# Editing a minibinder against an Alkalihalobacillus DUF4489 protein

The target is a DUF4489 domain-containing protein from Alkalihalobacillus, and the sequence used may be just one domain of it.

Target: MHDKRQSATNRRQPLQPLNHDLNPFTPFVKCGKVFTPVLPLSLTRKEPPLPLTKVEVFVKERVQTNILINFSGFITSVLRGEASFNNLVFQLIRSCSHKRSILRREYPFQRQLLNDTTIKEPLVYNFCDENPPIQTTCTYTLQLVKADLSPDSYYDITQKSMTALVFAAGRKEDPYE

Starting binder, 65 residues: MEEEEMSPEELAEEFLEMFKDVEDPSAGGFTAEEYIQIYLGADKKLAKEILKVYEKLLKEYKKKQ

Predicted structure:
């Protein structure tokens, strides 16, 4: 909630432009880049991560934003053996060029089956980055950071897509609204 | 307020932090320069500057382990 009064510090604040001024923030979309690395059957965090998609966002306006990051694709697991598994960890990482602002989000993926099976399913991750740095380029990368598959099993990730939707951040709810 | 761009040295420190647990960035499916370009959005010229500093910082980091 924005305080209707200035703090006890007696700081003088310049008048901020109203949102109905001539140039309000216009939401926009950025479409990401897709990578096709060779997918390992074993990956530890001591090995280089594998970027799958990235999107770069630059907000030139001096306004707080929310950036909705969407990833979609399909994952096919080919599981062999009576106690087969596919255990992966995906990570969304953000880096911005203006100051240290690394942000990480992890998404585990786990499948375990008793019989030989092939499963193709959607892989969808969403993240709302609230009030990220502005007037600098922020790069969001979805990467694979860990892979652990049972013997003779493998996987593939296809039809990958990543987007960023950029909106002005709303004001906190006013009790009279 | 306008924010300042990070220097090549600061960007190399950020890349080191992103990759601090990785024993050899060049062992993956991308070169270290390519990883820098991908993750930091750096062009080829800047990525080479960052890589040079990063290699120095990595040697110092490994001596502490």

The site spans strands and loops. The target's strands contribute F35, P51, K54, I93, S95, T141 and Q143, among others. One loop carries K46, E47, P48 and P49, and another runs from S97 to I102. The binder meets this surface with two helices and its own loops.

Every verdict on binding comes from computation on a predicted structure, and neither structures nor outcomes are measured. Each step edits the parent, meaning the best design so far.

## Step 1: E17F

Introducing E17F into the binder lowers its predicted affinity. In the parent, E17 on helix 1 rests against target I102 and forms a hydrogen bond involving the backbone with target R104. A phenyl ring may suit this partly polar spot poorly, but the variant has no reliable pose to check. The parent stays.

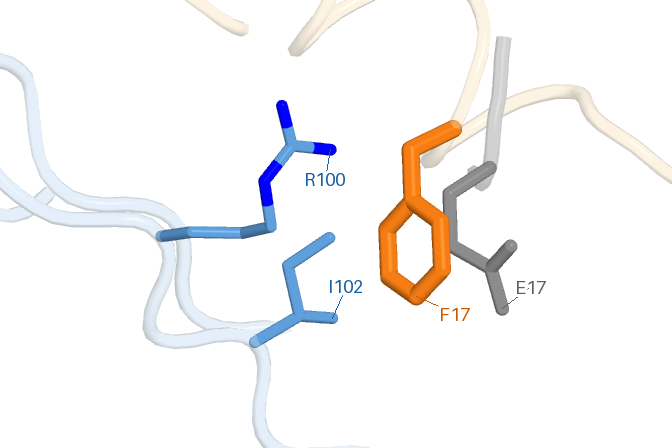
E17F near target R100 and I102, with the old side chain gray, the new one orange and target residues blue. Each close-up shows one of several predicted models, with close polar atoms joined by dashes; the text goes by what most predictions agree on, which may be fewer bonds.

## Step 2: Y39K

Next to the parent, the Y39K variant is predicted to bind far worse. Y39, on helix 2, lies against target I93, T141 and Q143 and hydrogen-bonds to Q143. Lysine trades a broad ring for a flexible, charged chain that probably cannot fill the same space. No convincing pose emerges, and the edit is dropped.

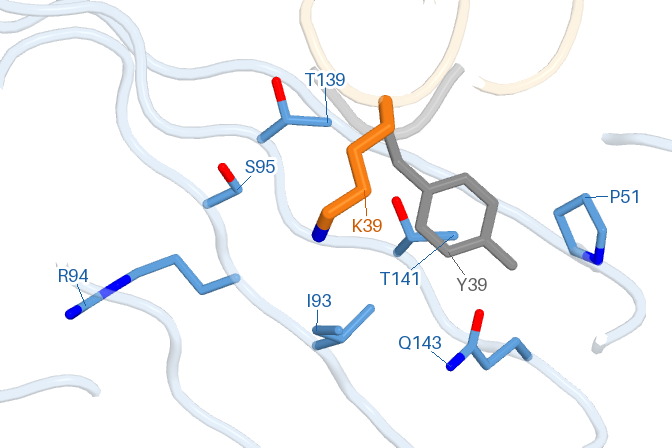
Y39K laid onto the parent's pose, with target I93, T141 and Q143.

## Step 3: G41D

From what the model says, G41D likely enhances binding. The binder's loop glycine only grazes target K54, E56 and T139. Aspartate reaches target E56 and T137, and binder E14 gains a hydrogen bond to target S101. The added contact may help, but it puts two negative charges close together at E56, so the explanation is incomplete. This variant becomes the parent.

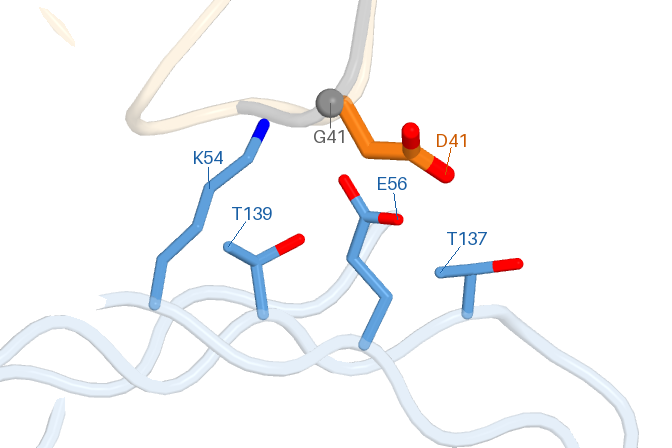
G41D with target K54, E56, T137 and T139.

## Step 4: Y39D

The binder is changed by Y39D, and what follows is a large predicted impairment. Aspartate is short and charged, probably a poor replacement for a ring that covers target I93 and T141 and reaches Q143. The model cannot place this variant with confidence, so Y39 stays.

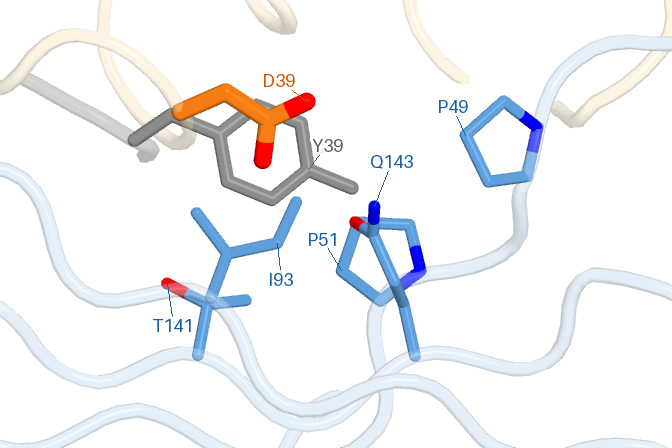
Y39D with target P49, P51, I93, T141 and Q143.

## Step 5: G28H + Y39D

Introducing G28H + Y39D sharply decreases predicted affinity, leaving no dependable pose. G28 sits in a binder loop, just brushing target P48. Y39D alone already has a similar effect, so all we learn about histidine is that it offers no rescue. Neither edit is kept.

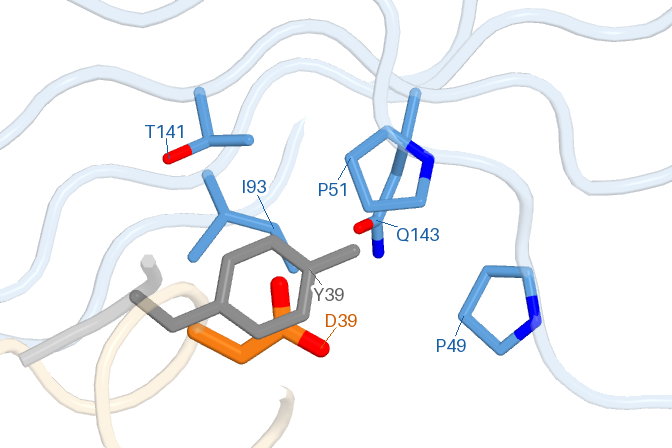
The Y39D edit of this pair, with target P51, I93, T141 and Q143.

## Step 6: E5D + P25I

Compared with the parent, the E5D + P25I variant is predicted to bind better. Binder P25 only skims target P48, while isoleucine in that loop position settles against it, a natural nonpolar pairing. Near the binder's N-terminus, E5 lightly touches target S97, and D5 lightly touches both S97 and H98. Binder M6 also recovers a backbone hydrogen bond with S97 that the starting design has.

The new packing is a plausible cause, though the two edits cannot be separated here. Both carry forward.

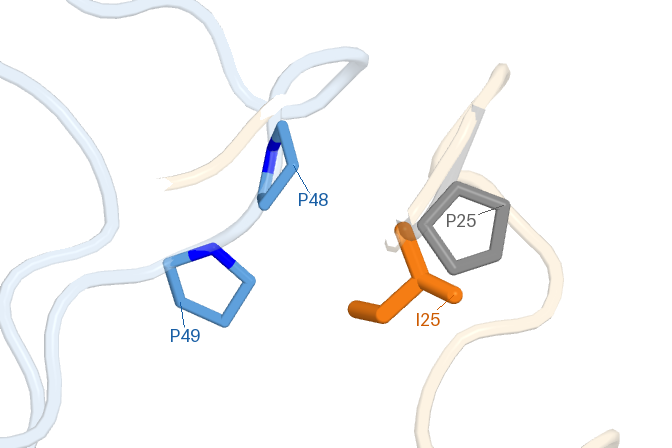
P25I with target P48 and P49.

## Step 7: V22L

According to the model, V22L likely weakens binding a great deal. V22, in the loop after helix 1, nestles against target E47 and P48, whereas leucine keeps only P48. The binder shifts: its F19 now meets P48, but its M6 loses target S97 and H98. The larger side chain seems to disturb the fit well beyond its own position, and valine stays.

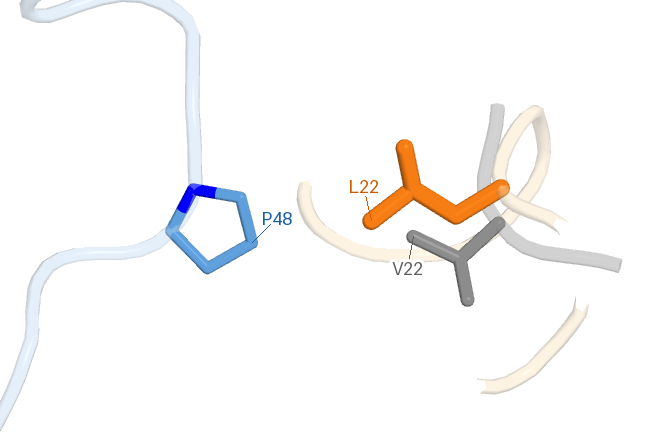
V22L beside target P48, with the old binder laid onto the new pose.

## Step 8: I25V

The edit I25V brings a large predicted loss of binding. With one carbon fewer, the side chain no longer holds target P48 or any steady partner. The pose moves, and binder M6 leaves target S97 and H98. New contacts, including a salt bridge from binder E3 to target R94, apparently do not compensate. Isoleucine's extra reach seems to matter, and it is retained.

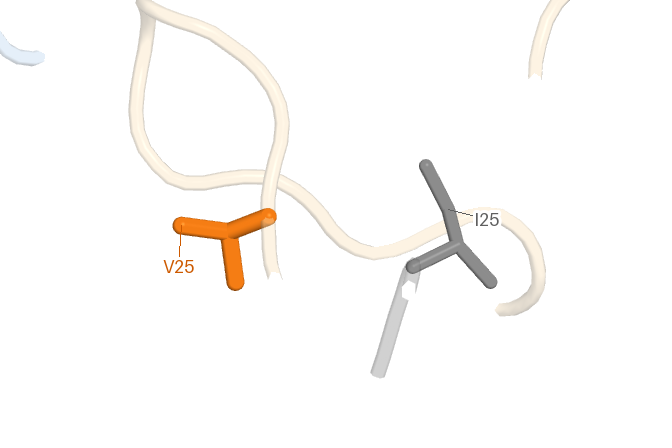
I25V with the old binder laid onto the new pose and no target residue close enough to draw.

## Step 9: F30Y + L40V

Introducing F30Y + L40V reduces predicted affinity. The binder's loop residue F30 sits against target F35 and P51, which tyrosine hardly touches. On helix 2, L40 grazes target S95 and T139, and V40 grazes S97 instead. Binder A27 gains contact with target P48, while Y39 loses P51.

A hydroxyl may be unwelcome on this nonpolar patch, but either edit could be responsible. Both are dropped.

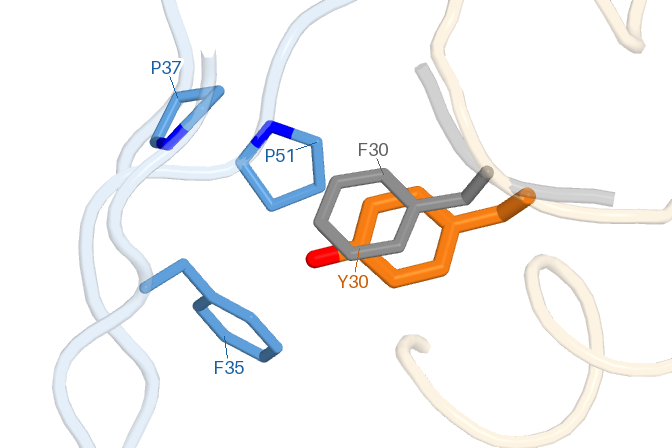
F30Y with target F35, P37 and P51.

## Step 10: V22I

Next to the parent, the V22I variant is expected to bind much worse. Like leucine, isoleucine keeps target P48 and loses E47. The binder also gives up the M6 hydrogen bond to target S97, the E17 bond to R104 and the E23 packing on K46. Two differently branched replacements now suggest there is little room for anything larger than valine, which stays.

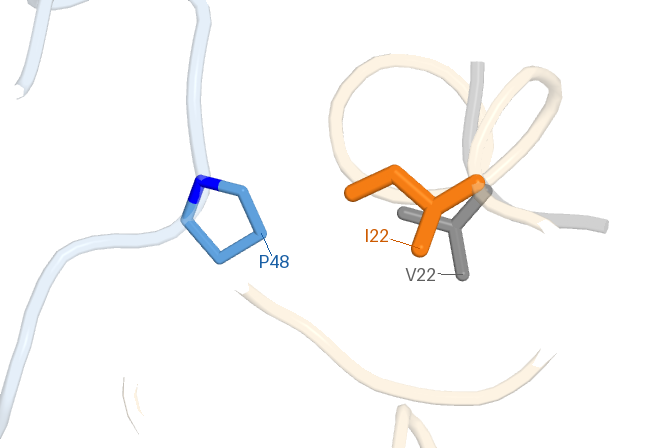
V22I beside target P48, with the old binder laid onto the new pose.

## Step 11: E14A

From what the model says, E14A likely diminishes binding severely. E14 extends from helix 1 to hydrogen-bond with target S95 and lie along I102. Alanine has neither the polar tip nor the length, which may explain why no trustworthy pose is found. The parent is unchanged.

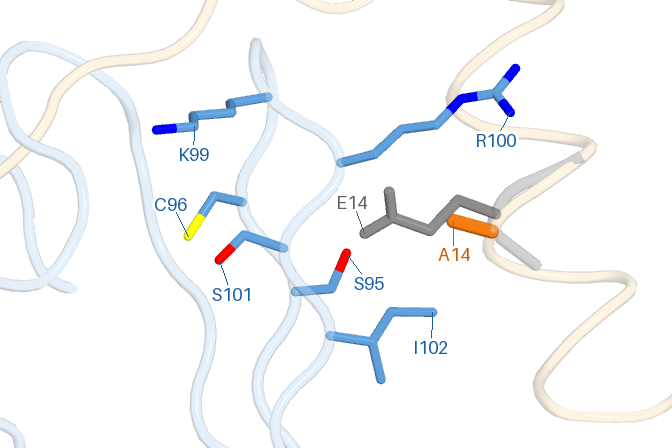
E14A laid onto the parent's pose, with target S95, S101 and I102.

## Step 12: I38E

The binder is changed by I38E, and the predicted result is a major impairment. I38, on helix 2, contacts target F35 and P51 and has a backbone hydrogen bond with K54. Glutamate keeps F35 and that bond and adds salt bridges to target K33 and K54, while binder E23 forms another with K46. However, the P51 contact goes, as does the bond from binder M6 to target S97.

Exposed salt bridges compete with water, and here they seem a poor trade for nonpolar packing. I38 stays.

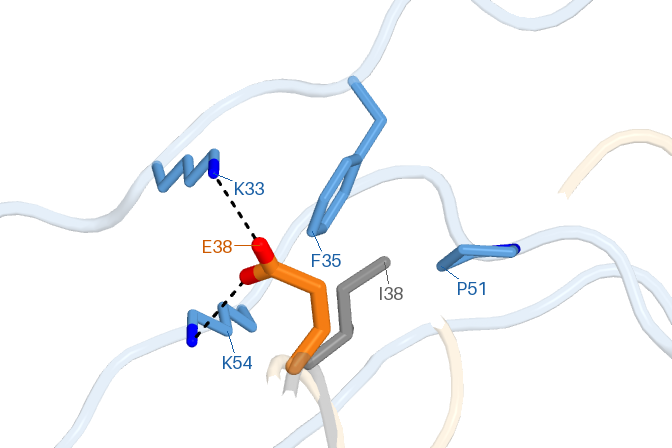
I38E with target K33, F35, P51 and K54.

## Step 13: Y39D

Introducing Y39D into the current parent again cuts predicted affinity sharply. Here the tyrosine touches target P51 as well as I93, T141 and Q143, and aspartate once more yields no credible pose. The dependence on the ring appears to persist in this background, so the edit is dropped.

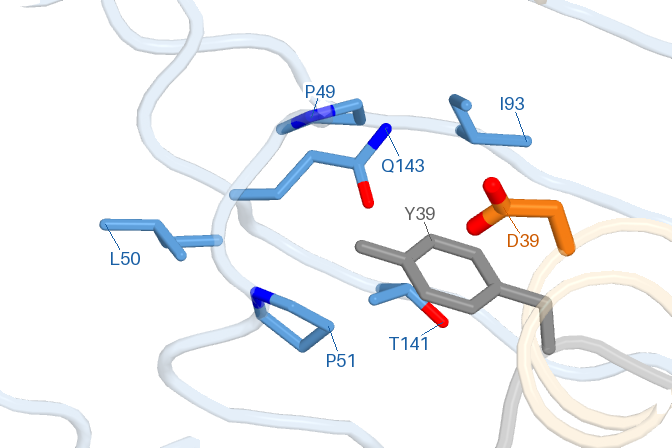
Y39D with target P49, L50, P51, I93, T141 and Q143.

## Step 14: D24E

Set against the parent, the D24E variant is predicted to bind far worse. The binder's loop residue D24 only brushes target K46 and P48, and glutamate makes no lasting contact. On helix 1, E14 loses its hydrogen bond to target S95, and M18 loses S95 and R104. Aspartate may help shape the loop, but its own contacts do not explain so large a drop. D24 stays.

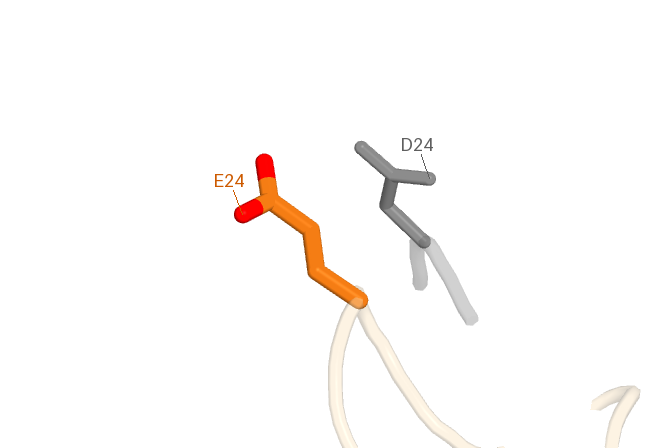
D24E with the old binder laid onto the new pose and no target residue close enough to draw.

## Step 15: D41G

The model suggests that D41G likely enhances binding. Glycine gives up packing with target E56 and T137 and returns to light contact with K54, E56 and T139. It also removes the negative charge beside E56.

This reverses step 3, yet both steps are predicted gains. Relief of repulsion therefore cannot be the whole story, and the preference may depend on the D5 and I25 acquired in between. This variant becomes the parent.

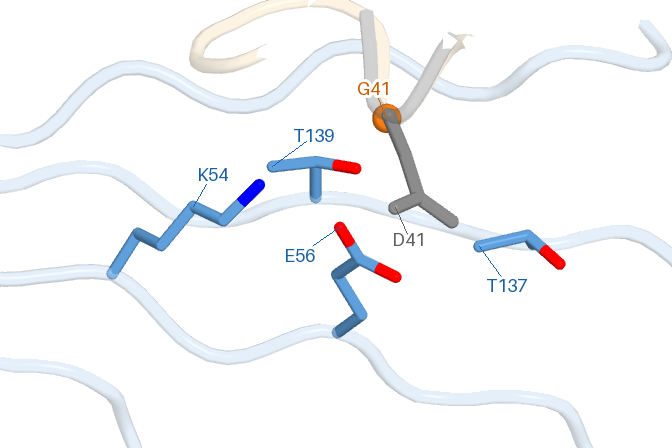
D41G with target K54, E56, T137 and T139.

## Step 16: Y39N + L40T

With Y39N + L40T, the predicted consequence is a large impairment. Asparagine trades the tyrosine's contacts with target P51, I93, T141 and Q143 for a backbone hydrogen bond with S95. Threonine, like the leucine before it, only grazes the target. The binder shifts, gaining a salt bridge from D5 to target K99 but losing the E14 bond to S95 and the E17 contact with I102.

Losing the ring fits the earlier results, though L40T may contribute. Neither edit is kept.

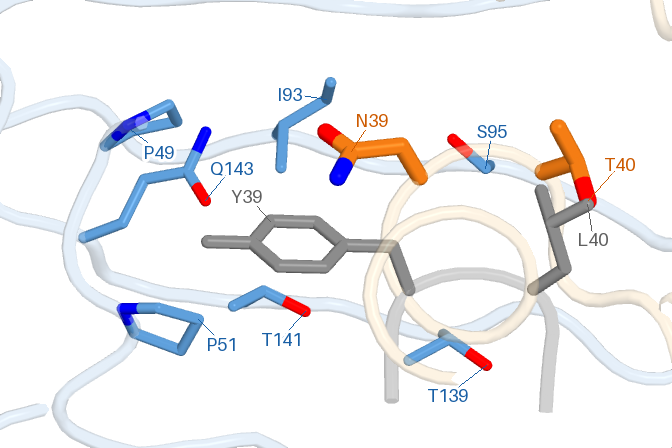
Y39N + L40T with target P51, I93, S95, T141 and Q143.

## What this target wants

The best design comes from step 15 and differs from the start only by E5D + P25I. It has a confidently modelled interface and is predicted to bind far better than the starting binder.

Final binder: MEEEDMSPEELAEEFLEMFKDVEDISAGGFTAEEYIQIYLGADKKLAKEILKVYEKLLKEYKKKQ

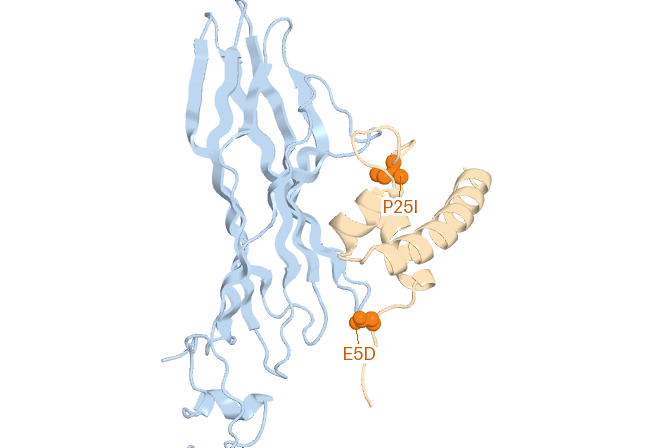
The final complex, with the target pale blue, the binder pale orange and side chains that differ from the start as orange spheres.

On helix 2, the predictions favor Y39, with its ring against target P51, I93 and T141 and a hydrogen bond to Q143. Beside it they favor nonpolar I38 on target F35 and P51. F30 adds to that patch, though it is only tested in a paired edit.

Around target P48, they favor precise sizes: valine at binder position 22, isoleucine at 25 and the short aspartate at 24. On helix 1, they favor glutamates at 14 and 17, both along target I102, with E14 bonding to S95. The backbone bond from binder M6 to target S97 also looks worth protecting, since several much weaker predicted binders lose it.

The changes to avoid, by these predictions, are charged or small polar replacements for Y39, added bulk at 22, shortening E14 or I25, and trading the packing of I38 for salt bridges. Position 41 appears to depend on context, with glycine favored in the final design.